Target, a Sphingomonadales protein of the nucleotidyl transferase AbiEii/AbiGii toxin family (possibly a single domain): MTEVPTLAVARTFWEKVTILHALHHNGKLREGMSRHYYDVLMLDQAGITNEAMGRIDLLEQVVHNKSLMFADRSASYDTAVVGTLRLSPDGATWEKLERDYGAMSEMFMAAPPKFEALMKGLAAIEGTINGR

Starting binder, an antibody Fv: VH: EVKLHQSGAELVNPGASVKISCKAPGYKSRIPKAEWVKQRPGHGLEWIGEIWKLDSTANYNEKFKDKATFTADTSSNTAYMQLSSLTSDDSAVYYCAKNSFDYWGQGTTVTVSS VL: DIELTQSPSSMYASLGERVTITCKASQDVDNVLNWFQQKPGKSPKTLIYHAKSLMDGVPSRFSGSGSGQDYSLIISSLEFEDMGIYYCLQDYKLPLTFGGGTKLELK

A model of the two together, with the target as the first chain:
């Protein structure tokens, strides 16, 4: 019998997307968070976005759990739904994220995408997720 | 149950290299990422790094950057880790896992003779 | 690096007992924390991903809780097959790091 082990990966995709969404709204960048931007791009390139869009119920579960556990309402979890998800940082956070990504990619990545390519890829994923 | 299959145990001399394979025969070829882990008695589990399948992009724990090299062959759904310049500290069980540790291989014991 | 401190490092428990194993992270890991079981001579097996989600086929007596820096694995009623070593892993920030493990033995 064929087993399709996609549930955990689809939930992981939504977990990371909600991290990006929260950062867009609250600007609270912590060291190493740029890794999640990179991972969303890599998951999309592996075809996971399409599988995750078939499981929007997992996004709803993730958002529900996070809205109960976070003290910071500035994360805008009430807009973390298909149609209003934000994967790019706002302008005030952009330079901080670029510096974090530079440090992280230098330390860990053998052939990192350029920051500009990463941001362009995330904008395209955002468009796909939100129906644009 | 889906299991990753790793190549067999290795007994090698100091200074040699080994290449460990990790194949997912019961999983579709769209495995986004493979992870590699080292386990020694008394040292717990250590993340060696990861490889993203599509473009073979490898990310290494700094501790292992000069020790391990990852490659992947998507046509055979197989990931590889090569360990170079082996010393007794490299004697361990090495695991592969896929997609952020959804499934683990059975482990490959590497023993570096003294 | 994010340090994960598991407590206790080892314990004895009786069949049917409720067991709680904790994992404290040196910083907030935003629920990106996994739990594994490793039986003697075997590879690790993922029990829980993202703090609270059970892997398919994991018995419902296992559950995960916590947030931020503090996480727990709970076995509601211990069975003989639950003996082994339990590890947490954070996958929030590179490098990925594991807890030191909790050895669970039958009393």
């Amino acid at each position: 019998m064929t087993e399709v082990p996609t549930l955990a990966v689809a939930r992981t995709f939504w977990e990371k997307v909600t991290i990006l969404h929260a950062l867009h709204h609250n600007g609270k960048l912590r060291e190493g968070m740029s890794r999640h931007y990179y991972d969303v791009l890599m998951l999309d390139q592996a075809g996971i976005t399409n599988e995750a869009m078939g499981r929007i119920d997992l996004l709803e579960q993730v958002v529900h759990n996070k809205s109960l556990m976070f003290a910071d309402r500035s994360a805008s979890y009430d807009t973390a739904v298909v149609g209003t998800l934000r994967l790019s940082p706002d302008g005030a956070t952009w330079e901080k994220l670029e510096r974090d990504y530079g440090a992280m990619s230098e330390m860990f990545m053998a052939a990192p995408p350029k920051f500009e390519a990463l941001m362009k890829g995330l904008a395209a994923i955002e468009g796909t997720i939100n129906g644009r | 149950e889906v299991k990753l299959h790793q190549s067999g145990a290795e007994l090698v001399n100091p200074g040699a290299s080994v290449k460990i394979s990790c194949k997912a025969p019961g999983y579709k070829s769209r495995i986004p990422k493979a992870e590699w882990v080292k386990q020694r008695p008394g040292h717990g589990l250590e993340w060696i790094g990861e490889i993203w399948k599509l473009d073979s992009t490898a990310n290494y724990n700094e501790k292992f950057k000069d020790k391990a090299t990852f490659t992947a062959d998507t046509s055979s759904n197989t990931a590889y880790m090569q360990l170079s310049s082996l010393t007794s500290d490299d004697s361990a069980v090495y695991y592969c896992a896929k997609n952020s540790f959804d499934y683990w291989g059975q482990g490959t014991t590497v023993t570096v003779s003294s | 690096d994010i340090e994960l401190t598991q407590s206790p490092s080892s314990m004895y428990a009786s069949l049917g007992e409720r067991v709680t194993i904790t994992c404290k992270a040196s910083q907030d890991v935003d629920n990106v924390l996994n739990w594994f079981q490793q039986k003697p001579g075997k590879s690790p097996k993922t029990l829980i991903y993202h703090a609270k989600s059970l892997m398919d086929g994991v018995p419902s007596r296992f559950s995960g809780s916590g947030s931020g820096q503090d996480y727990s694995l709970i076995i509601s009623s211990l069975e003989f097959e639950d003996m082994g070593i339990y590890y947490c892993l954070q996958d929030y920030k590179l490098p990925l790091t594991f807890g030191g493990g909790t050895k669970l033995e039958l009393k």

Binder residues carry H: for the heavy chain or L: for the light chain, and target residues have no prefix. Numbering is sequential along each chain and follows no antibody scheme.

The site is largely helical. The heavy chain covers P5, V9 and a patch around Y38, M42 and L43, while the light chain meets R11, E15 and the charged stretch from R30 to H36. Both chains reach the loop residue F108. All structures and binding changes here are computed from predicted interfaces, and none is measured. Each round applies script-chosen substitutions to the running best, initially the starting binder.

## Round 1

H:Y27→W, H:W52→Y and H:Y103→R replace three aromatics. H:W52, in CDR-H2, lies against Y38, D39, M42 and L43, while H:Y103 rests on P5 and H:Y27 grazes it. With the running best as the baseline, the set lowers predicted affinity and is discarded.

The binder docks differently, with H:Y52 against H64 and S67 and neither H:W27 nor H:R103 in steady contact. The smaller ring at H:52 may cover the original patch less well.

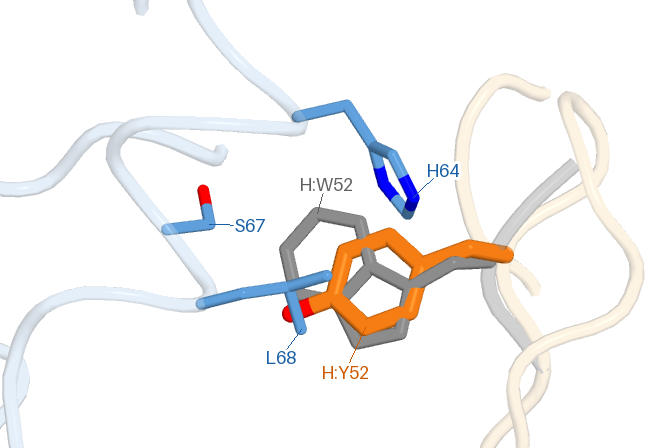
Overlay of H:W52→Y near H64, S67 and L68, with the old side chain gray, the new one orange and target residues blue. These views use one predicted model apiece and draw its polar contacts as dashes; the text follows the consensus of the predictions, so the two can differ.

## Round 2

The substitutions are H:L54→Y, H:D102→S and L:L94→R. H:L54 contacts Q45, H:D102 brushes A8 and V9, and L:L94, in CDR-L3, sits against R35 and F108. Predicted affinity shows a large decline from the running best.

No reliable binding mode emerges. An arginine at L:94 would place positive charge beside R35, a plausible source of repulsion.

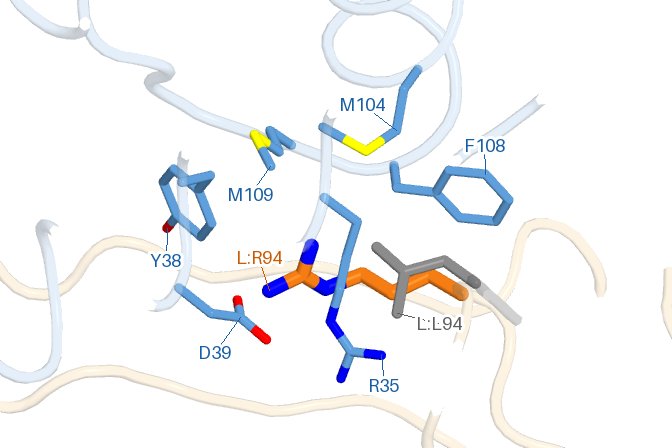
Overlay of L:L94→R near R35, Y38 and F108.

## Round 3

H:R30→H accompanies L:Y92→I and L:L94→I. H:R30 has no steady partner, L:Y92 packs against M33 and H36 with a backbone hydrogen bond to the latter, and L:L94 contacts R35 and F108. With these in place, modelled binding is much weaker than for the running best.

In an altered pose, H:H30 hydrogen-bonds to E60, L:I92 meets S74 and L:I94 grazes R73. Two β-branched side chains may fit the original CDR-L3 site poorly despite being hydrophobic.

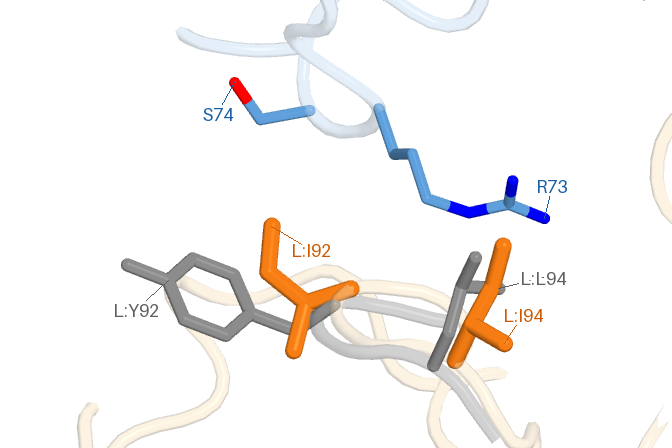
Overlay of L:Y92→I and L:L94→I near R73 and S74.

## Round 4

L:Y92→E replaces the ring lying on M33 and H36, and L:L96→T replaces a leucine in slight contact with R35. Predicted affinity after this pair is sharply reduced.

The variant cannot be placed with confidence. Glutamate probably cannot supply the tyrosine's packing surface, even though its charge might suit the nearby arginines.

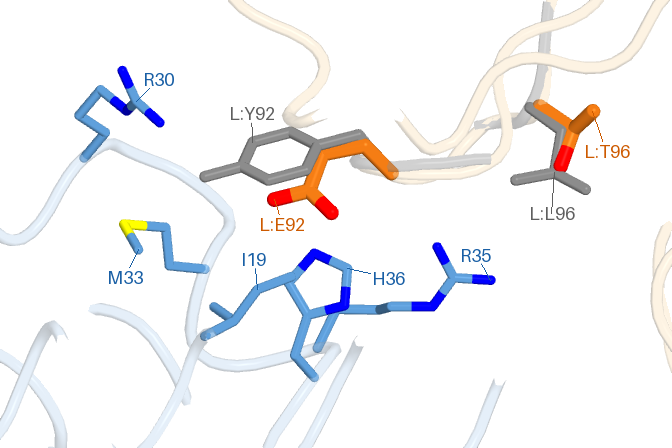
Overlay of L:Y92→E and L:L96→T near M33, R35 and H36.

## Round 5

This round combines H:G26→V, L:D28→N and L:D91→S. H:G26 makes no steady contact, L:D28 forms a salt bridge with R30, and L:D91 holds R35 through a salt bridge and a backbone hydrogen bond. The combination amounts to a major downgrade to predicted binding.

The docking is uncertain. Neutralizing both aspartates removes the charge pairing with two target arginines, which likely contributes.

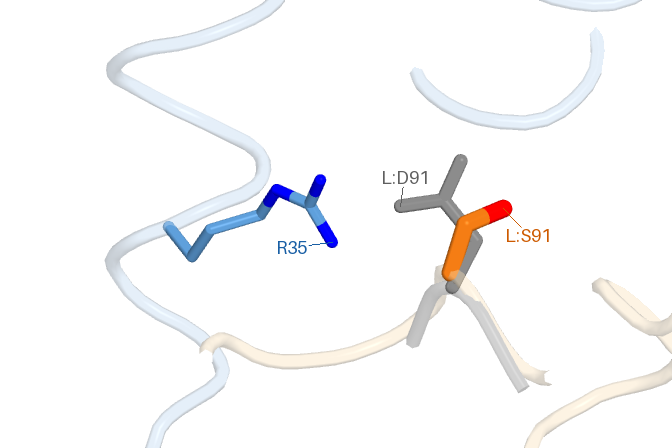
Overlay of L:D91→S beside R35.

## Round 6

H:Y103→P and L:Y92→K replace tyrosines that rest, respectively, on P5 and on M33 and H36. Relative to the running best, computed binding deteriorates.

The pose changes: L:K92 pairs with D72 but lies near the like-charged K28, and H:P103 has no steady partner. Lysine may be ill suited to the original, arginine-flanked site of L:Y92.

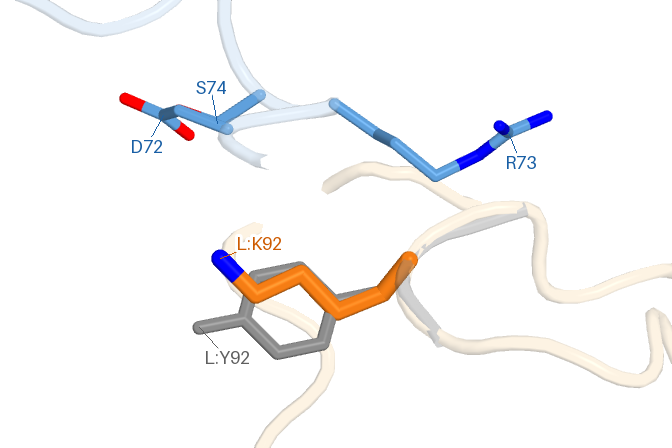
Overlay of L:Y92→K near D72, R73 and S74.

## Round 7

H:K33→H changes a CDR-H1 lysine close to the like-charged R35, and L:V32→I enlarges a CDR-L1 residue that skims I19. Against the running best, the pair greatly lowers predicted affinity.

No dependable pose results. Easing the repulsion might have been expected to help, and the contacts do not explain the loss.

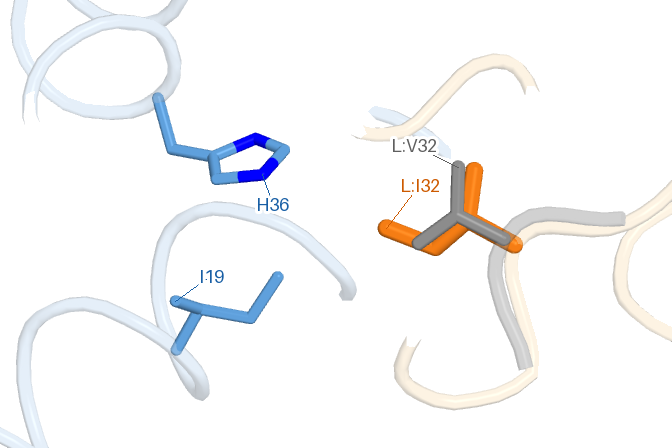
Overlay of L:V32→I near I19 and H36.

## Round 8

The substitutions are H:L54→G, L:D30→H and L:L94→Y. H:L54 touches Q45, L:D30 lightly contacts I19, R30, K66 and F70, and L:L94 lies against R35 and F108. The affinity prediction is a steep decline from the running best.

The complex has no well-defined arrangement. Glycine gives up side-chain packing, and tyrosine may be too bulky beside R35 and F108.

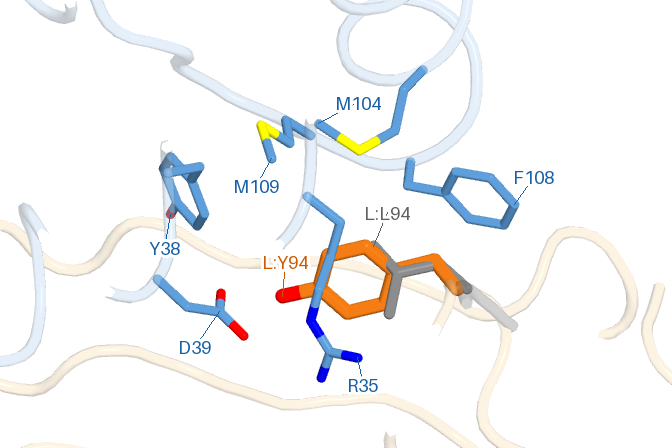
Overlay of L:L94→Y near R35, M104 and F108.

## Round 9

L:S53→N alters a CDR-L2 serine hydrogen-bonded to R11, and L:D91→G removes the carboxylate paired with R35. With both in place, binding is predicted to be weaker than for the running best.

The binder repositions, leaving L:N53 in faint contact with H24 and H25, and L:G91 with R73. As in round 5, losing the R35 salt bridge is a plausible cause, although neither round isolates it.

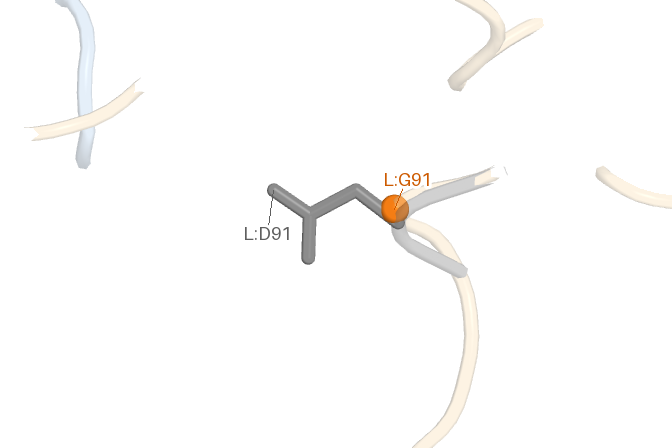
Overlay of L:D91→G, with no target residue near enough to draw.

## Round 10

H:A58→E is paired with L:L96→F. H:A58 shares a backbone hydrogen bond with A110, and L:L96 just reaches R35. Expected affinity after these substitutions is greatly reduced.

No trustworthy pose is found. A backbone bond need not depend on the side chain, so the contacts leave the cause unclear.

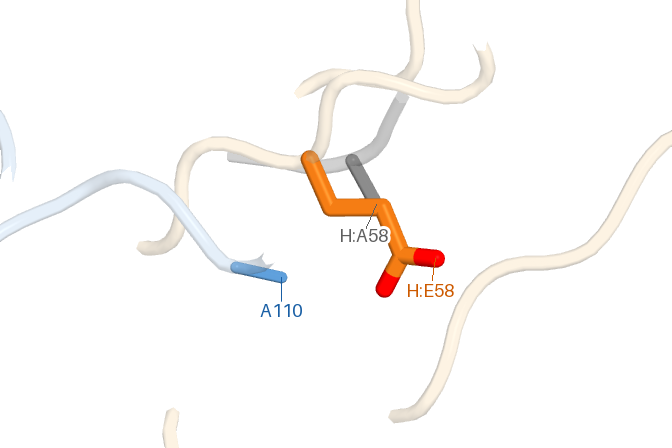
Overlay of H:A58→E beside A110.

## Round 11

L:D28→H replaces the salt-bridge partner of R30, and L:P95→W replaces a proline resting on F108. The pair is a severe downgrade to modelled binding, and the starting binder remains the running best.

The binding mode is unresolved. Exchanging a rigid proline for a large indole may distort CDR-L3 and disturb its neighboring contacts.

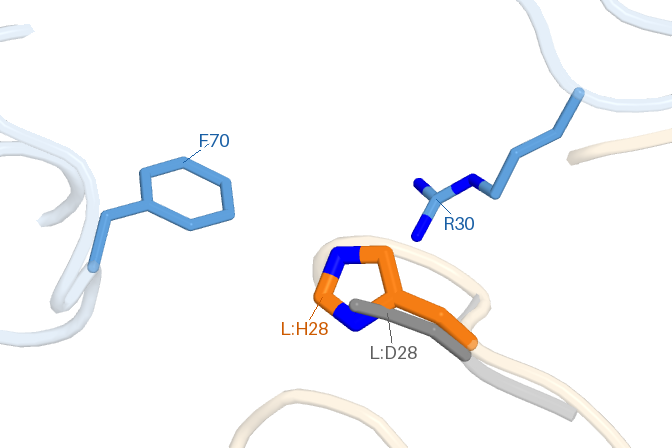
Overlay of L:D28→H near R30 and F70.

## Round 12

H:L54→F changes the CDR-H2 leucine on Q45, and H:N99→D changes the CDR-H3 asparagine on V9. Relative to the running best, predicted binding improves, and both substitutions are carried forward.

H:F54 keeps Q45 and also covers M42 and A46, while H:D99 stays on V9. Broader nonpolar packing along the helix is a likely reason, though the aspartate's share cannot be separated.

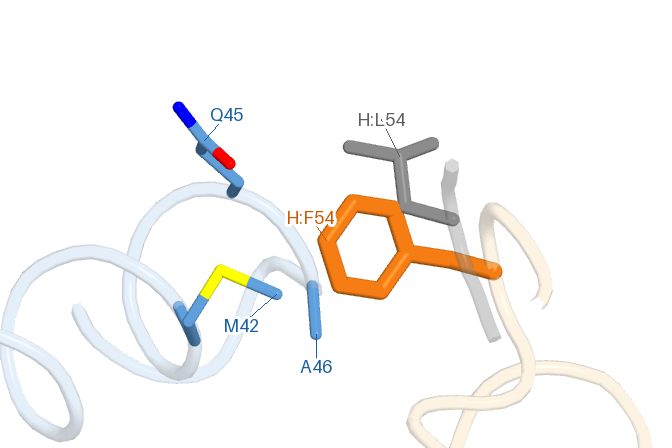
Close-up of H:L54→F with M42, Q45 and A46.

## Round 13

This round introduces H:Y27→R, H:D55→Y and L:D28→L. In the running best, H:Y27 lies on E3 and V4, H:D55 grazes M42, and L:D28 pairs with R30. The set keeps predicted affinity roughly at baseline and is not retained.

H:R27 only brushes M1, H:Y55 packs against and hydrogen-bonds to Q45, and L:L28 contacts R30 without a salt bridge. Hydrogen bonds appear from H:T57 to Y38, H:A58 to A110 and L:Y92 to R30, while H:D102 loses its packing on A8. Gains and losses may cancel.

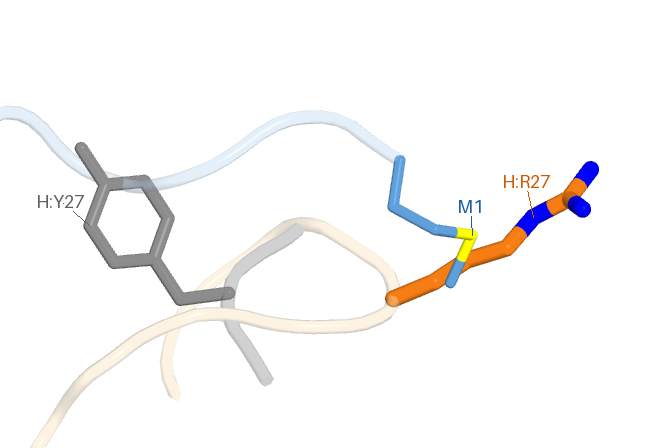
Overlay of H:Y27→R beside M1.

## Round 14

H:W52→I and H:F54→Y alter both CDR-H2 rings. H:W52 covers D39, M42 and L43, and H:F54 covers M42, Q45 and A46. Computed affinity shows a large decline from the running best.

The variant has no convincing placement. Isoleucine probably cannot replace the broad indole face, and the added hydroxyl at H:54 may also be unfavorable.

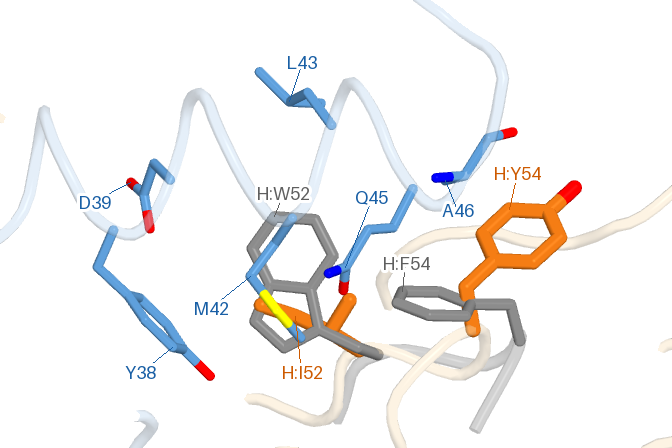
Overlay of H:W52→I and H:F54→Y near D39, M42, L43 and Q45.

## Round 15

H:W52→V and H:F54→L replace the same rings around M42, while L:S53→E changes a serine now lightly touching R11 and N65. With all three in place, predicted binding is far weaker than for the running best.

The pose is again indeterminate. Because the starting binder docks with leucine at H:54, the loss of tryptophan is the likelier cause, although L:E53 may contribute.

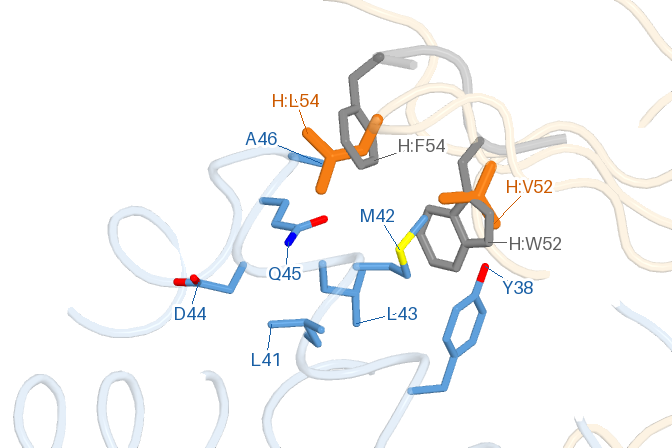
Overlay of H:W52→V and H:F54→L near Y38, M42, L43 and Q45.

## Round 16

The substitutions are L:D28→W, L:Y49→F and L:L96→I. L:D28 forms its salt bridge with R30, the framework residue L:Y49 packs against and hydrogen-bonds to R11, and L:L96 skims R35. Predicted affinity after these changes is improved, and all three are carried forward.

L:W28 lies on R30, L:F49 contacts A8 and R11, and L:I96 has no steady partner. L:D30 also loses its salt bridge with R30. An indole against arginine and a less polar ring beside A8 may outweigh the lost polar bonds, but no single substitution can be credited.

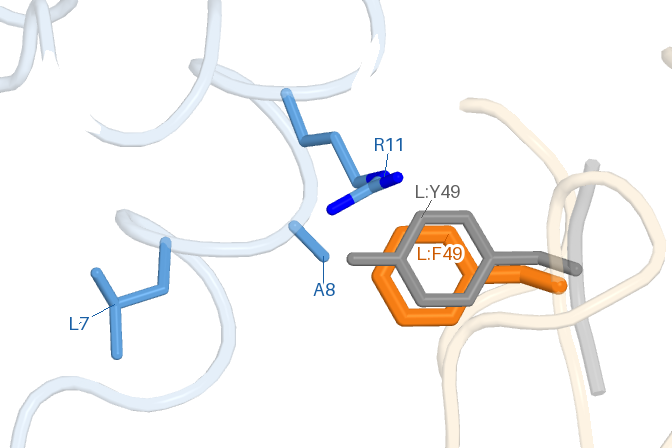
Close-up of L:Y49→F with L7, A8 and R11.

## Round 17

H:Y27→M replaces a ring resting on E3, and L:H50→Y replaces a CDR-L2 histidine against T12 and E15. Relative to the running best, modelled binding is essentially unchanged, and the pair is not kept.

H:M27 makes no steady contact, while L:Y50 retains T12 and E15. This suggests that the E3 contact is peripheral and that either ring fits at L:50.

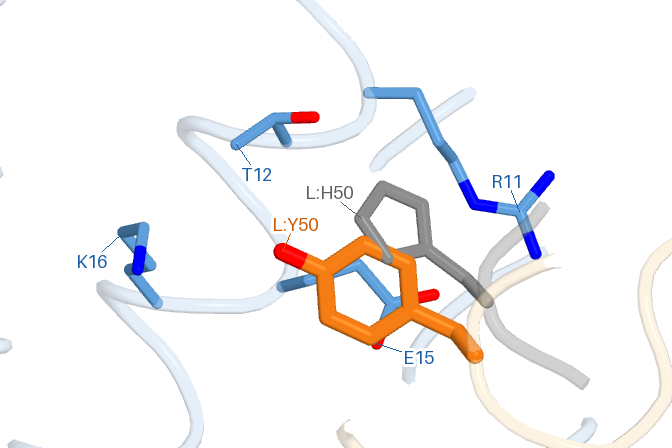
Close-up of L:H50→Y with R11, T12, E15 and K16.

## Resulting design and target preferences

The overall best design comes from round 16 and carries H:L54→F, H:N99→D, L:D28→W, L:Y49→F and L:L96→I. Its interface is modelled with confidence, and it is predicted to bind far better than the starting binder.

Final sequence: VH: EVKLHQSGAELVNPGASVKISCKAPGYKSRIPKAEWVKQRPGHGLEWIGEIWKFDSTANYNEKFKDKATFTADTSSNTAYMQLSSLTSDDSAVYYCAKDSFDYWGQGTTVTVSS VL: DIELTQSPSSMYASLGERVTITCKASQWVDNVLNWFQQKPGKSPKTLIFHAKSLMDGVPSRFSGSGSGQDYSLIISSLEFEDMGIYYCLQDYKLPITFGGGTKLELK

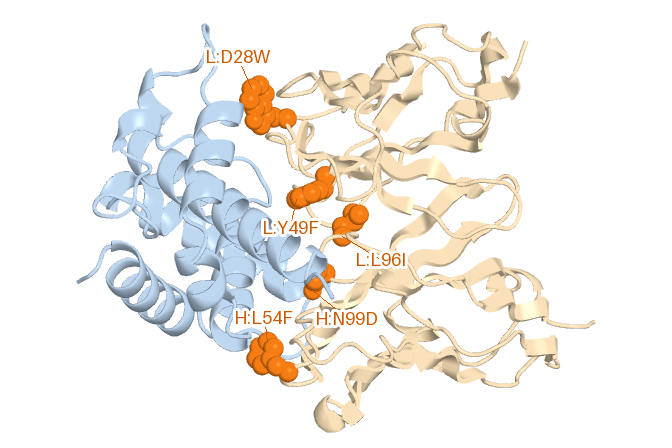
The whole final complex, with the target pale blue, the binder pale orange and side chains that differ from the start as orange spheres.

Because every round changes several residues, preferences at individual positions are inferences. On the heavy chain, the predictions favor large aromatics over the helix around M42, with tryptophan at H:52 and phenylalanine at H:54, accompanied by aspartate at H:99 against V9. H:N59 and the backbone of H:Y60 add untested hydrogen bonds to Y38 and F108.

On the light chain, they favor keeping the core of CDR-L3: aspartate at L:91 for R35, tyrosine at L:92 for R30, M33 and H36, and leucine and proline at L:94 and L:95 for F108. L:K93, never varied, pairs with E31. Tryptophan at L:28 and phenylalanine at L:49 appear to suit R30 and R11, while H:27 and L:50 seem more tolerant.

The predictions disfavor combinations that shrink H:W52, neutralize L:D91, put a charged or aliphatic residue at L:92, or replace L:L94 or L:P95. Overall, they favor preserving the charge pairing and fit around R35 while extending aromatic packing on either side.